Client: The target is a colicin immunity domain-containing protein from Natrialbaceae: MTEQPVLSKYQEMIRGYLEGEISAPEFSLNYLQEFKGETMTMSDNTYDILQDLFRKADAYCEDPELREKTSDGIGEAELRKAAIDASNKLDRRLEEIE

The starting antibody Fv, numbered sequentially along each chain, heavy (HC) and light (LC), is: VH: QVQLVQSGAELKKPGSSVKVSCKASGYIFTIYVMNWVKQAPGQGLEWIGRIFPALNRTHYNQDFKDKATLTVDKSTNTAYMELSSLRSEDTAVYYCARLEYRTLADWGQGTLVTVSS VL: DIQMTQSPSTLSASVGDRVTITCKASENINNYLSWYQQKPGKAPKLLIYGASNLQTGVPSRFSGSGSGTDFTLTISSLQPDDFATYYCGQGNNLPYTFGQGTKVEVK

Predicted complex (target, then binder):
Amino acid sequence: MTEQPVLSKYQEMIRGYLEGEISAPEFSLNYLQEFKGETMTMSDNTYDILQDLFRKADAYCEDPELREKTSDGIGEAELRKAAIDASNKLDRRLEEIE
Amino acid sequence: QVQLVQSGAELKKPGSSVKVSCKASGYIFTIYVMNWVKQAPGQGLEWIGRIFPALNRTHYNQDFKDKATLTVDKSTNTAYMELSSLRSEDTAVYYCARLEYRTLADWGQGTLVTVSS
Amino acid sequence: DIQMTQSPSTLSASVGDRVTITCKASENINNYLSWYQQKPGKAPKLLIYGASNLQTGVPSRFSGSGSGTDFTLTISSLQPDDFATYYCGQGNNLPYTFGQGTKVEVK
Repeated sequence: MTEQPVLSKYQEMIRGYLEGEISAPEFSLNYLQEFKGETMTMSDNTYDILQDLFRKADAYCEDPELREKTSDGIGEAELRKAAIDASNKLDRRLEEIE
Repeated sequence: QVQLVQSGAELKKPGSSVKVSCKASGYIFTIYVMNWVKQAPGQGLEWIGRIFPALNRTHYNQDFKDKATLTVDKSTNTAYMELSSLRSEDTAVYYCARLEYRTLADWGQGTLVTVSS
Repeated sequence: DIQMTQSPSTLSASVGDRVTITCKASENINNYLSWYQQKPGKAPKLLIYGASNLQTGVPSRFSGSGSGTDFTLTISSLQPDDFATYYCGQGNNLPYTFGQGTKVEVK
């Protein structure tokens, strides 16, 4: 069994966020829920990519005042950078398993 | 504080091409999607296409895929739209606009392109 | 492509009037509808996003409502600054499409 289905699923979710189809709060919530409940087989490398983005999505706080009150809260610019990094890494993974 | 500053008006002859620039400031240019919109004189708005610099992804309105070419220069935070084989119906004001969640939130001031024989 | 139809095309009104502009989509666009204001020689300015959310800096006399295919922009008490052309635009599907515009002019 290949990990292509799990790579494609998360890539589509990430690109939807980056290309404006879902909002940052929606993406954060949906990504956290999807990854927490993930049952598909994946390599350690793919898991690490998705886990790095999970940490950023978990730290995302839409409200700037609430963000200032947390030690690790991030805004949308940081979330977008993390999503772009994950998207590029997932693309490399997809190319590797062809 | 988002600002999109476009290049100046252009007067062109039929058959030539034009490259309109849109210089962005007040946000991180590479991580947001830039759009282009046409408004012919006395007419409404027509979406041309969009470019996402960080992923090298473009999407075109099918009506413009043989007319417009969208590029960026990440080093100068500038988006470009080139219109080829200009005809009189290409006379319009062209806008760049930044996408923010399904919405064109910030607009450039527009660039008038006039094509006359 | 999703067609957006605005009504009316032109509207004559006086300062203080309640103004209502409608926008109809040819298919369901959920709440992915925006309203823009444009004055002569100027770029469009975003007023309302997500059908009903007021953009930062836009006066509270502007409001939006609707979902699915039928949407409304309301100006509760028209001000001199509000004489302009208004456009709806959908962000549900590519290509993004706009209504033909509604010109609000002095009666």

Consultant: All structures and binding effects here come from computation rather than measurement.

Client: HC R102 lies against target E21 and hydrogen-bonds to the backbones of target G20 and E21. What is the predicted effect of HC R102S on binding?

Consultant: Negative, and strongly so. No reliable bound structure emerges, but serine is probably too short to replace arginine against target E21. The starting design remains the running best.

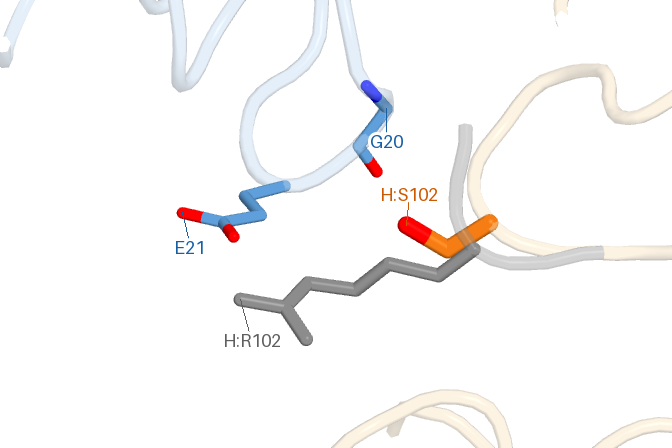
HC R102S overlaid on the earlier pose near target G20 and E21, with the old side chain gray, the new one orange and target residues blue. These views use one predicted model apiece and draw its polar contacts as dashes; some don't hold up in repeat predictions, and the text doesn't count them.

Client: HC R57 forms a salt bridge with target E19 near target R15, and HC Y101 rests on target E21, I22 and S23. After HC R57H and Y101K, how well does the antibody bind?

Consultant: Probably far less well than before, so neither is kept. Its placement is uncertain. Losing either the salt bridge or the aromatic packing could be responsible.

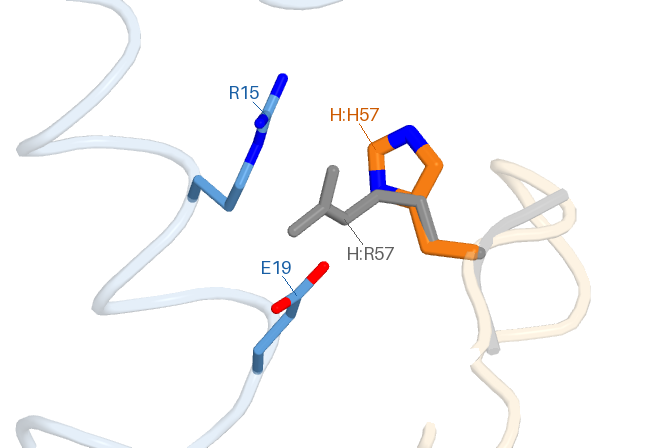
HC R57H, with target R15 and E19.

Client: Does HC Y101N alone, replacing that ring on target E21, I22 and S23, give better affinity than the running best has?

Consultant: No, much poorer predicted affinity, so tyrosine stays. The new contacts cannot be assigned, but a small polar amide presumably cannot cover this stretch as the ring does.

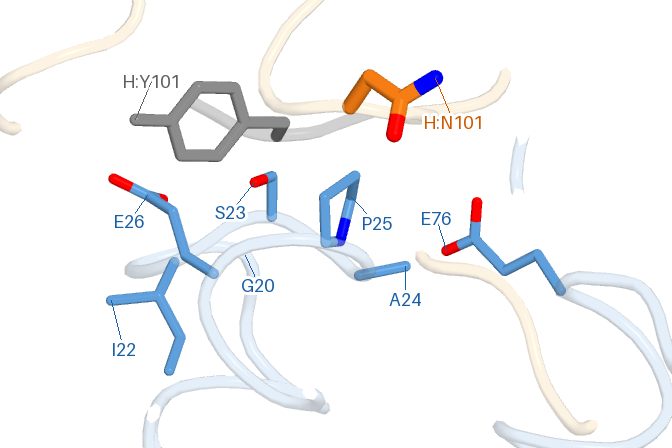
HC Y101N, with target residues including I22, S23 and E26.

Client: HC A105, in CDR-H3, has no consistent target contact. Does HC A105S lose or gain affinity?

Consultant: Neither gain nor loss is predicted. Serine also makes no lasting contact, so its hydroxyl seems to add nothing. Alanine stays.

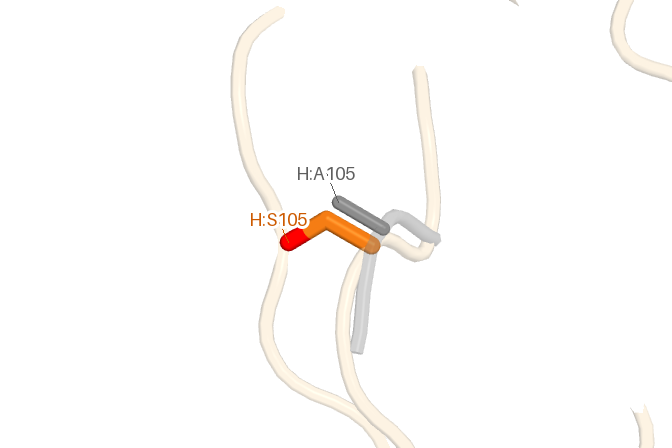
HC A105S, with no target residue near enough to show.

Client: HC I31 touches target A77, R80, K81 and I84, with a backbone hydrogen bond to R80. Does HC I31L weaken or strengthen the association?

Consultant: It is expected to do neither. Leucine loses target I84 but keeps the rest, suggesting that a similar aliphatic side chain serves about equally on this helix. The running best is unchanged.

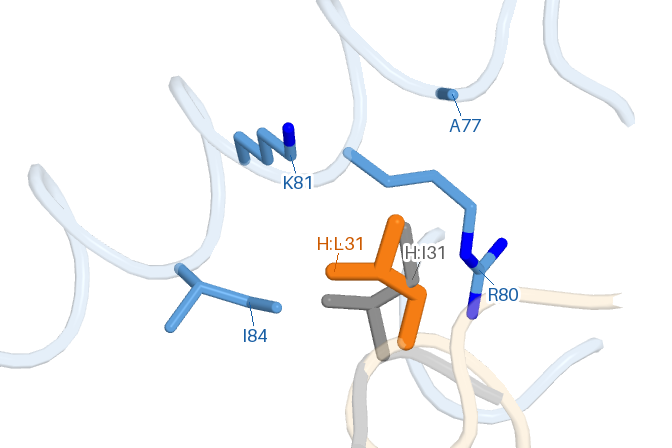
HC I31L, with target A77, R80, K81 and I84.

Client: HC V33 grazes target L18 and E19, while HC R102 holds the target loop at G20 and E21. What is the effect of HC V33R with R102Y?

Consultant: Strongly negative in the prediction, and both are dropped. There is no dependable pose to interpret. Arginine might crowd HC position 33, or tyrosine might fit the loop poorly.

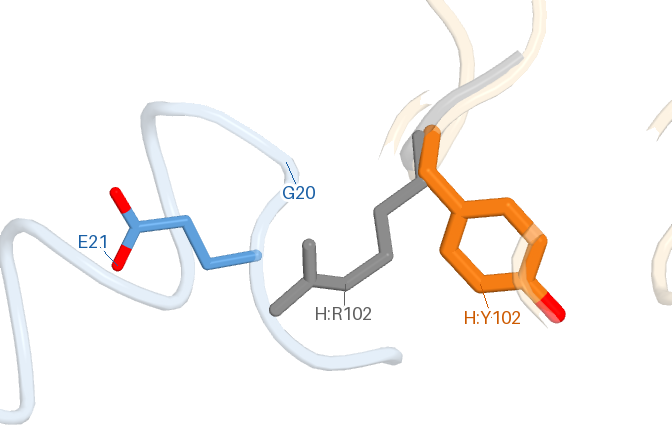
HC R102Y overlaid on the earlier pose, with target G20 and E21.

Client: HC L55 only brushes target R15, L18, I84, S87 and N88. After HC L55F, plus V33I beside target L18 and E19, how well does the design bind?

Consultant: Probably better than before, and it becomes the running best. HC I33 presses on target E19, and HC F55 on target L18, I84 and S87. HC R57 no longer packs against target E19 or sits near the like-charged target R15. Larger hydrophobic side chains plausibly fill loose space, though neither mutation can be credited alone.

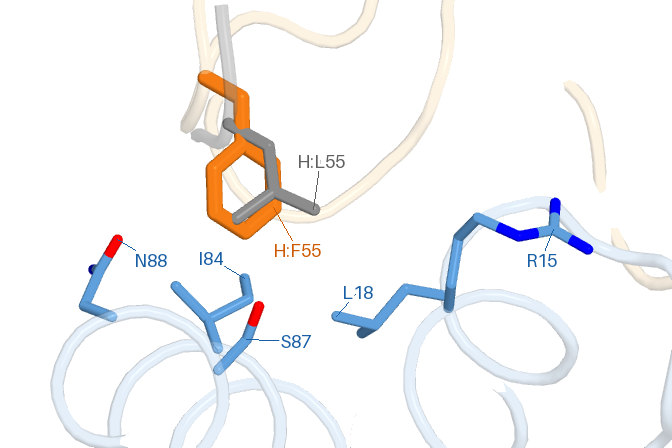
HC L55F, with target R15, L18, I84, S87 and N88.

Client: HC E100 sits near target E76, another acidic residue. Does HC E100G give better affinity than the running best has?

Consultant: Yes, better predicted affinity, and it is carried forward. Glycine just skims target G20, and HC Y101 gains a hydrogen bond to target E26. Relief of charge repulsion is a likely reason, perhaps helped by a more flexible loop.

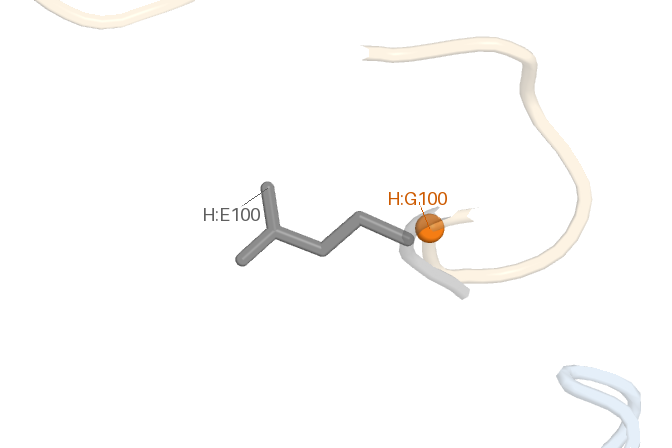
HC E100G, with no target residue near enough to show.

Client: HC F55 lies against target L18, I84 and S87. Does HC F55Y lose or gain affinity?

Consultant: It loses predicted affinity, so phenylalanine stays. Tyrosine keeps target L18 and hydrogen-bonds to target S87, but gives up packing on target I84. The polar bond apparently does not repay the lost hydrophobic contact.

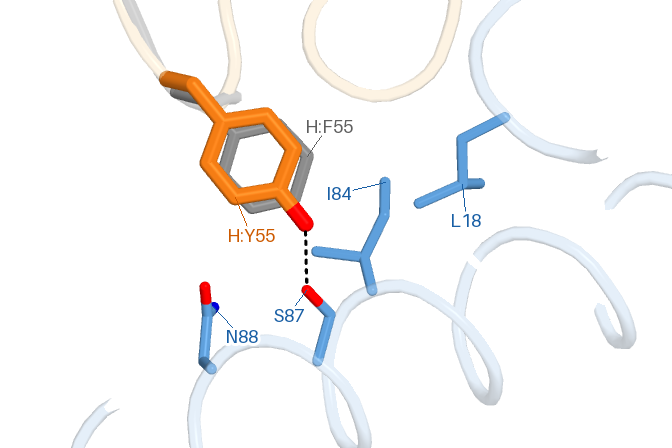
HC F55Y, with target L18, I84, S87 and N88.

Client: LC G91, in CDR-L3, makes no persistent target contact. Does LC G91F weaken or strengthen the association?

Consultant: It strengthens the modelled association and joins the running best. Phenylalanine has no persistent target contact either, and the bond between HC Y101 and target E26 disappears. The contacts do not explain this gain.

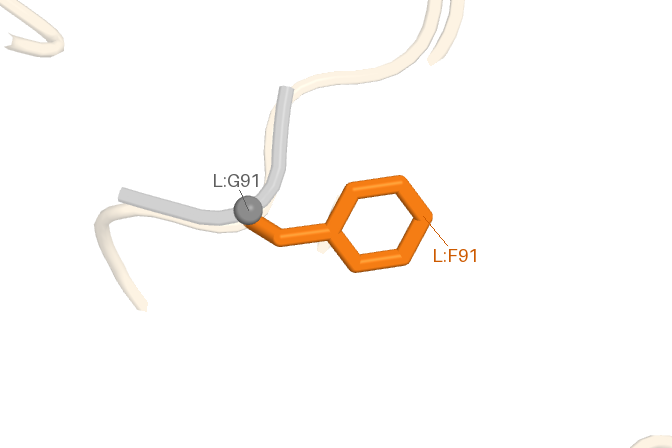
LC G91F, with no target residue near enough to show.

Client: HC Y32 leans on target R80. What is the effect of HC Y32A on binding?

Consultant: Negative, by a large predicted margin, so tyrosine is retained. Alanine hardly reaches target R80. An aromatic ring offers arginine a broad face, which a methyl group probably cannot replace.

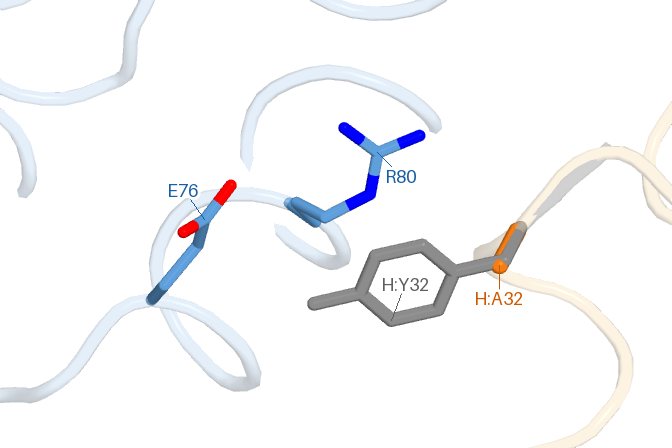
HC Y32A, with target E76 and R80.

Client: HC I31 now contacts target A77, R80 and I84, and HC R102 still holds target G20 and E21. After HC I31Y and R102N, how well does the design bind?

Consultant: Probably much less well, so neither is adopted. Tyrosine keeps the backbone bond to target R80 but packs against target K81 and I84. Asparagine keeps only the backbone bond to target G20, although LC Y32 gains one to the backbone of target E21. Losing arginine's grip would fit the R102S result, but the bulkier HC Y31 may contribute.

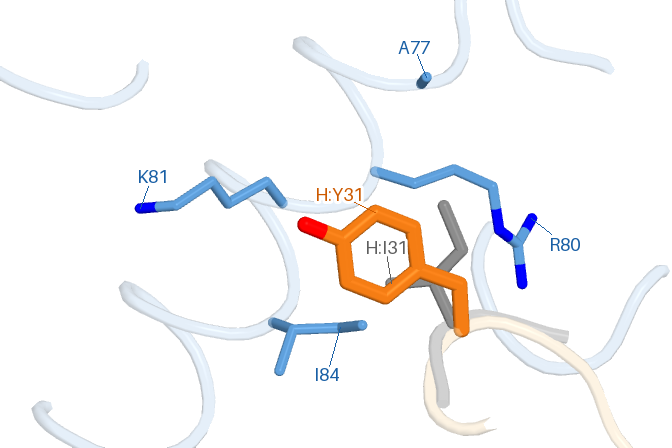
HC I31Y, with target A77, R80, K81 and I84.

Client: HC I33 rests on target E19, and HC F55 on target L18, I84 and S87. Does reverting both, with HC I33V and F55L, give better affinity?

Consultant: No, poorer predicted affinity, so the running best stands. Valine only grazes target L18, and leucine sits loosely by target L18, I84, S87 and N88. HC L99 picks up target E19, apparently without compensating. This supports the idea that the larger pair fills space better.

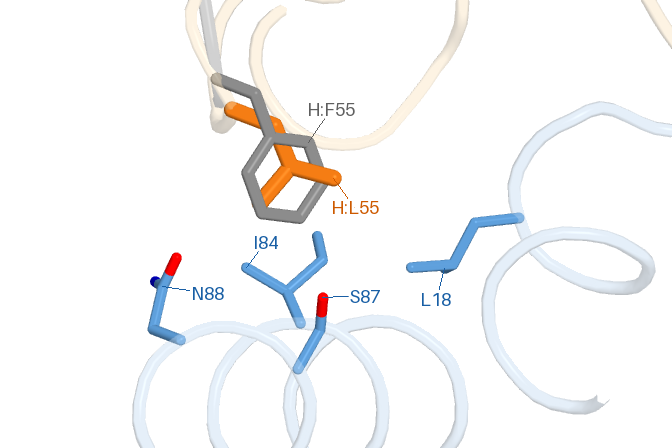
HC F55L, with target L18, I84, S87 and N88.

Client: HC F52 sits against target L18 and I84. Does HC F52M lose or gain affinity?

Consultant: It is predicted to lose a great deal and is set aside. Methionine keeps target L18 but not I84, and HC F55 loses target S87. A flexible chain seems unable to span both hydrophobic residues as the ring does.

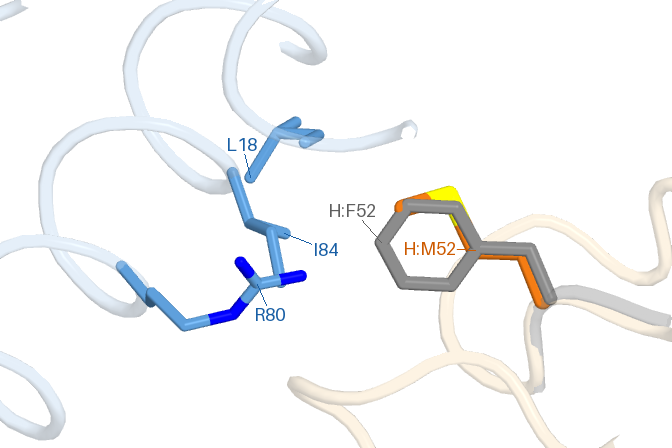
HC F52M, with target L18, R80 and I84.

Client: HC I28 lightly touches target A77 and K81, while HC F52 spans target L18 and I84. Does HC I28V with F52W weaken or strengthen the association?

Consultant: It greatly weakens the modelled association, so neither is kept. Valine settles against target K81, and tryptophan contacts target L18 and E19 but loses I84. The larger ring may fit poorly, though its effect cannot be separated from valine's.

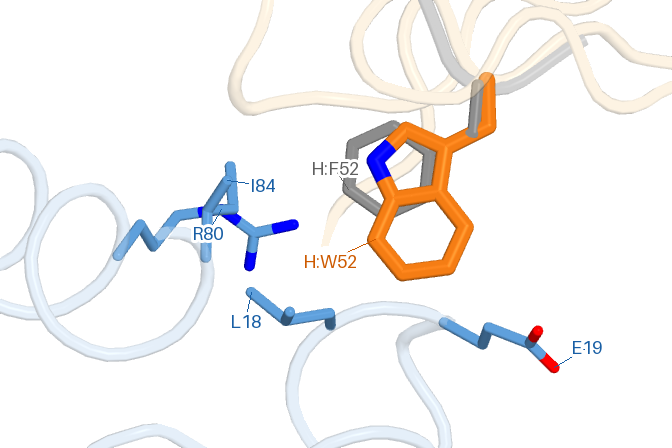
HC F52W, with target L18, E19, R80 and I84.

Client: Which design is best overall?

Consultant: The one carrying HC V33I, L55F and E100G with LC G91F. It is predicted to bind far better than the start, with a confidently modelled interface: VH: QVQLVQSGAELKKPGSSVKVSCKASGYIFTIYIMNWVKQAPGQGLEWIGRIFPAFNRTHYNQDFKDKATLTVDKSTNTAYMELSSLRSEDTAVYYCARLGYRTLADWGQGTLVTVSS VL: DIQMTQSPSTLSASVGDRVTITCKASENINNYLSWYQQKPGKAPKLLIYGASNLQTGVPSRFSGSGSGTDFTLTISSLQPDDFATYYCGQFNNLPYTFGQGTKVEVK

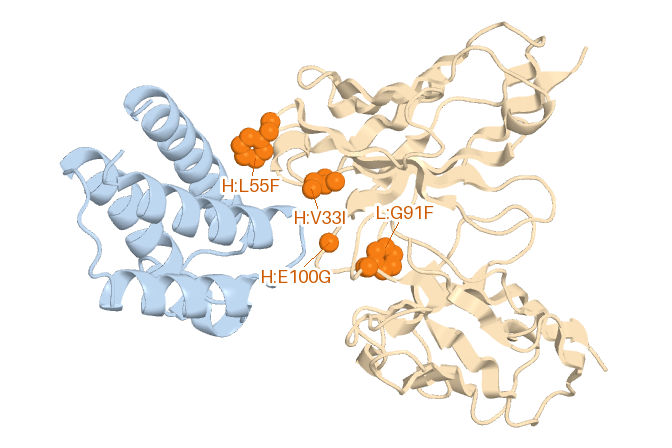
The final complex, with the target pale blue, the binder pale orange and side chains that differ from the start as orange spheres.

Client: What does this target want from a binder?

Consultant: The predictions favor phenylalanines at HC 52 and 55 over target L18 and I84, with HC A54 alongside. Around target R80, they favor isoleucine or leucine at HC 31 and an aromatic ring at HC 32. Target E19 takes salt bridges from HC R50 and R57 and packing from HC I33. The target stretch from G20 to S23 is best served by the ring of HC Y101 and the long side chain of HC R102. Glycine is preferred to glutamate at HC 100, and phenylalanine helps at LC 91 for unclear reasons.

The predictions argue against an acidic side chain near target E76, shrinking HC Y32, Y101 or R102, adding a hydroxyl to HC F55, or replacing HC F52 with a side chain that misses target I84.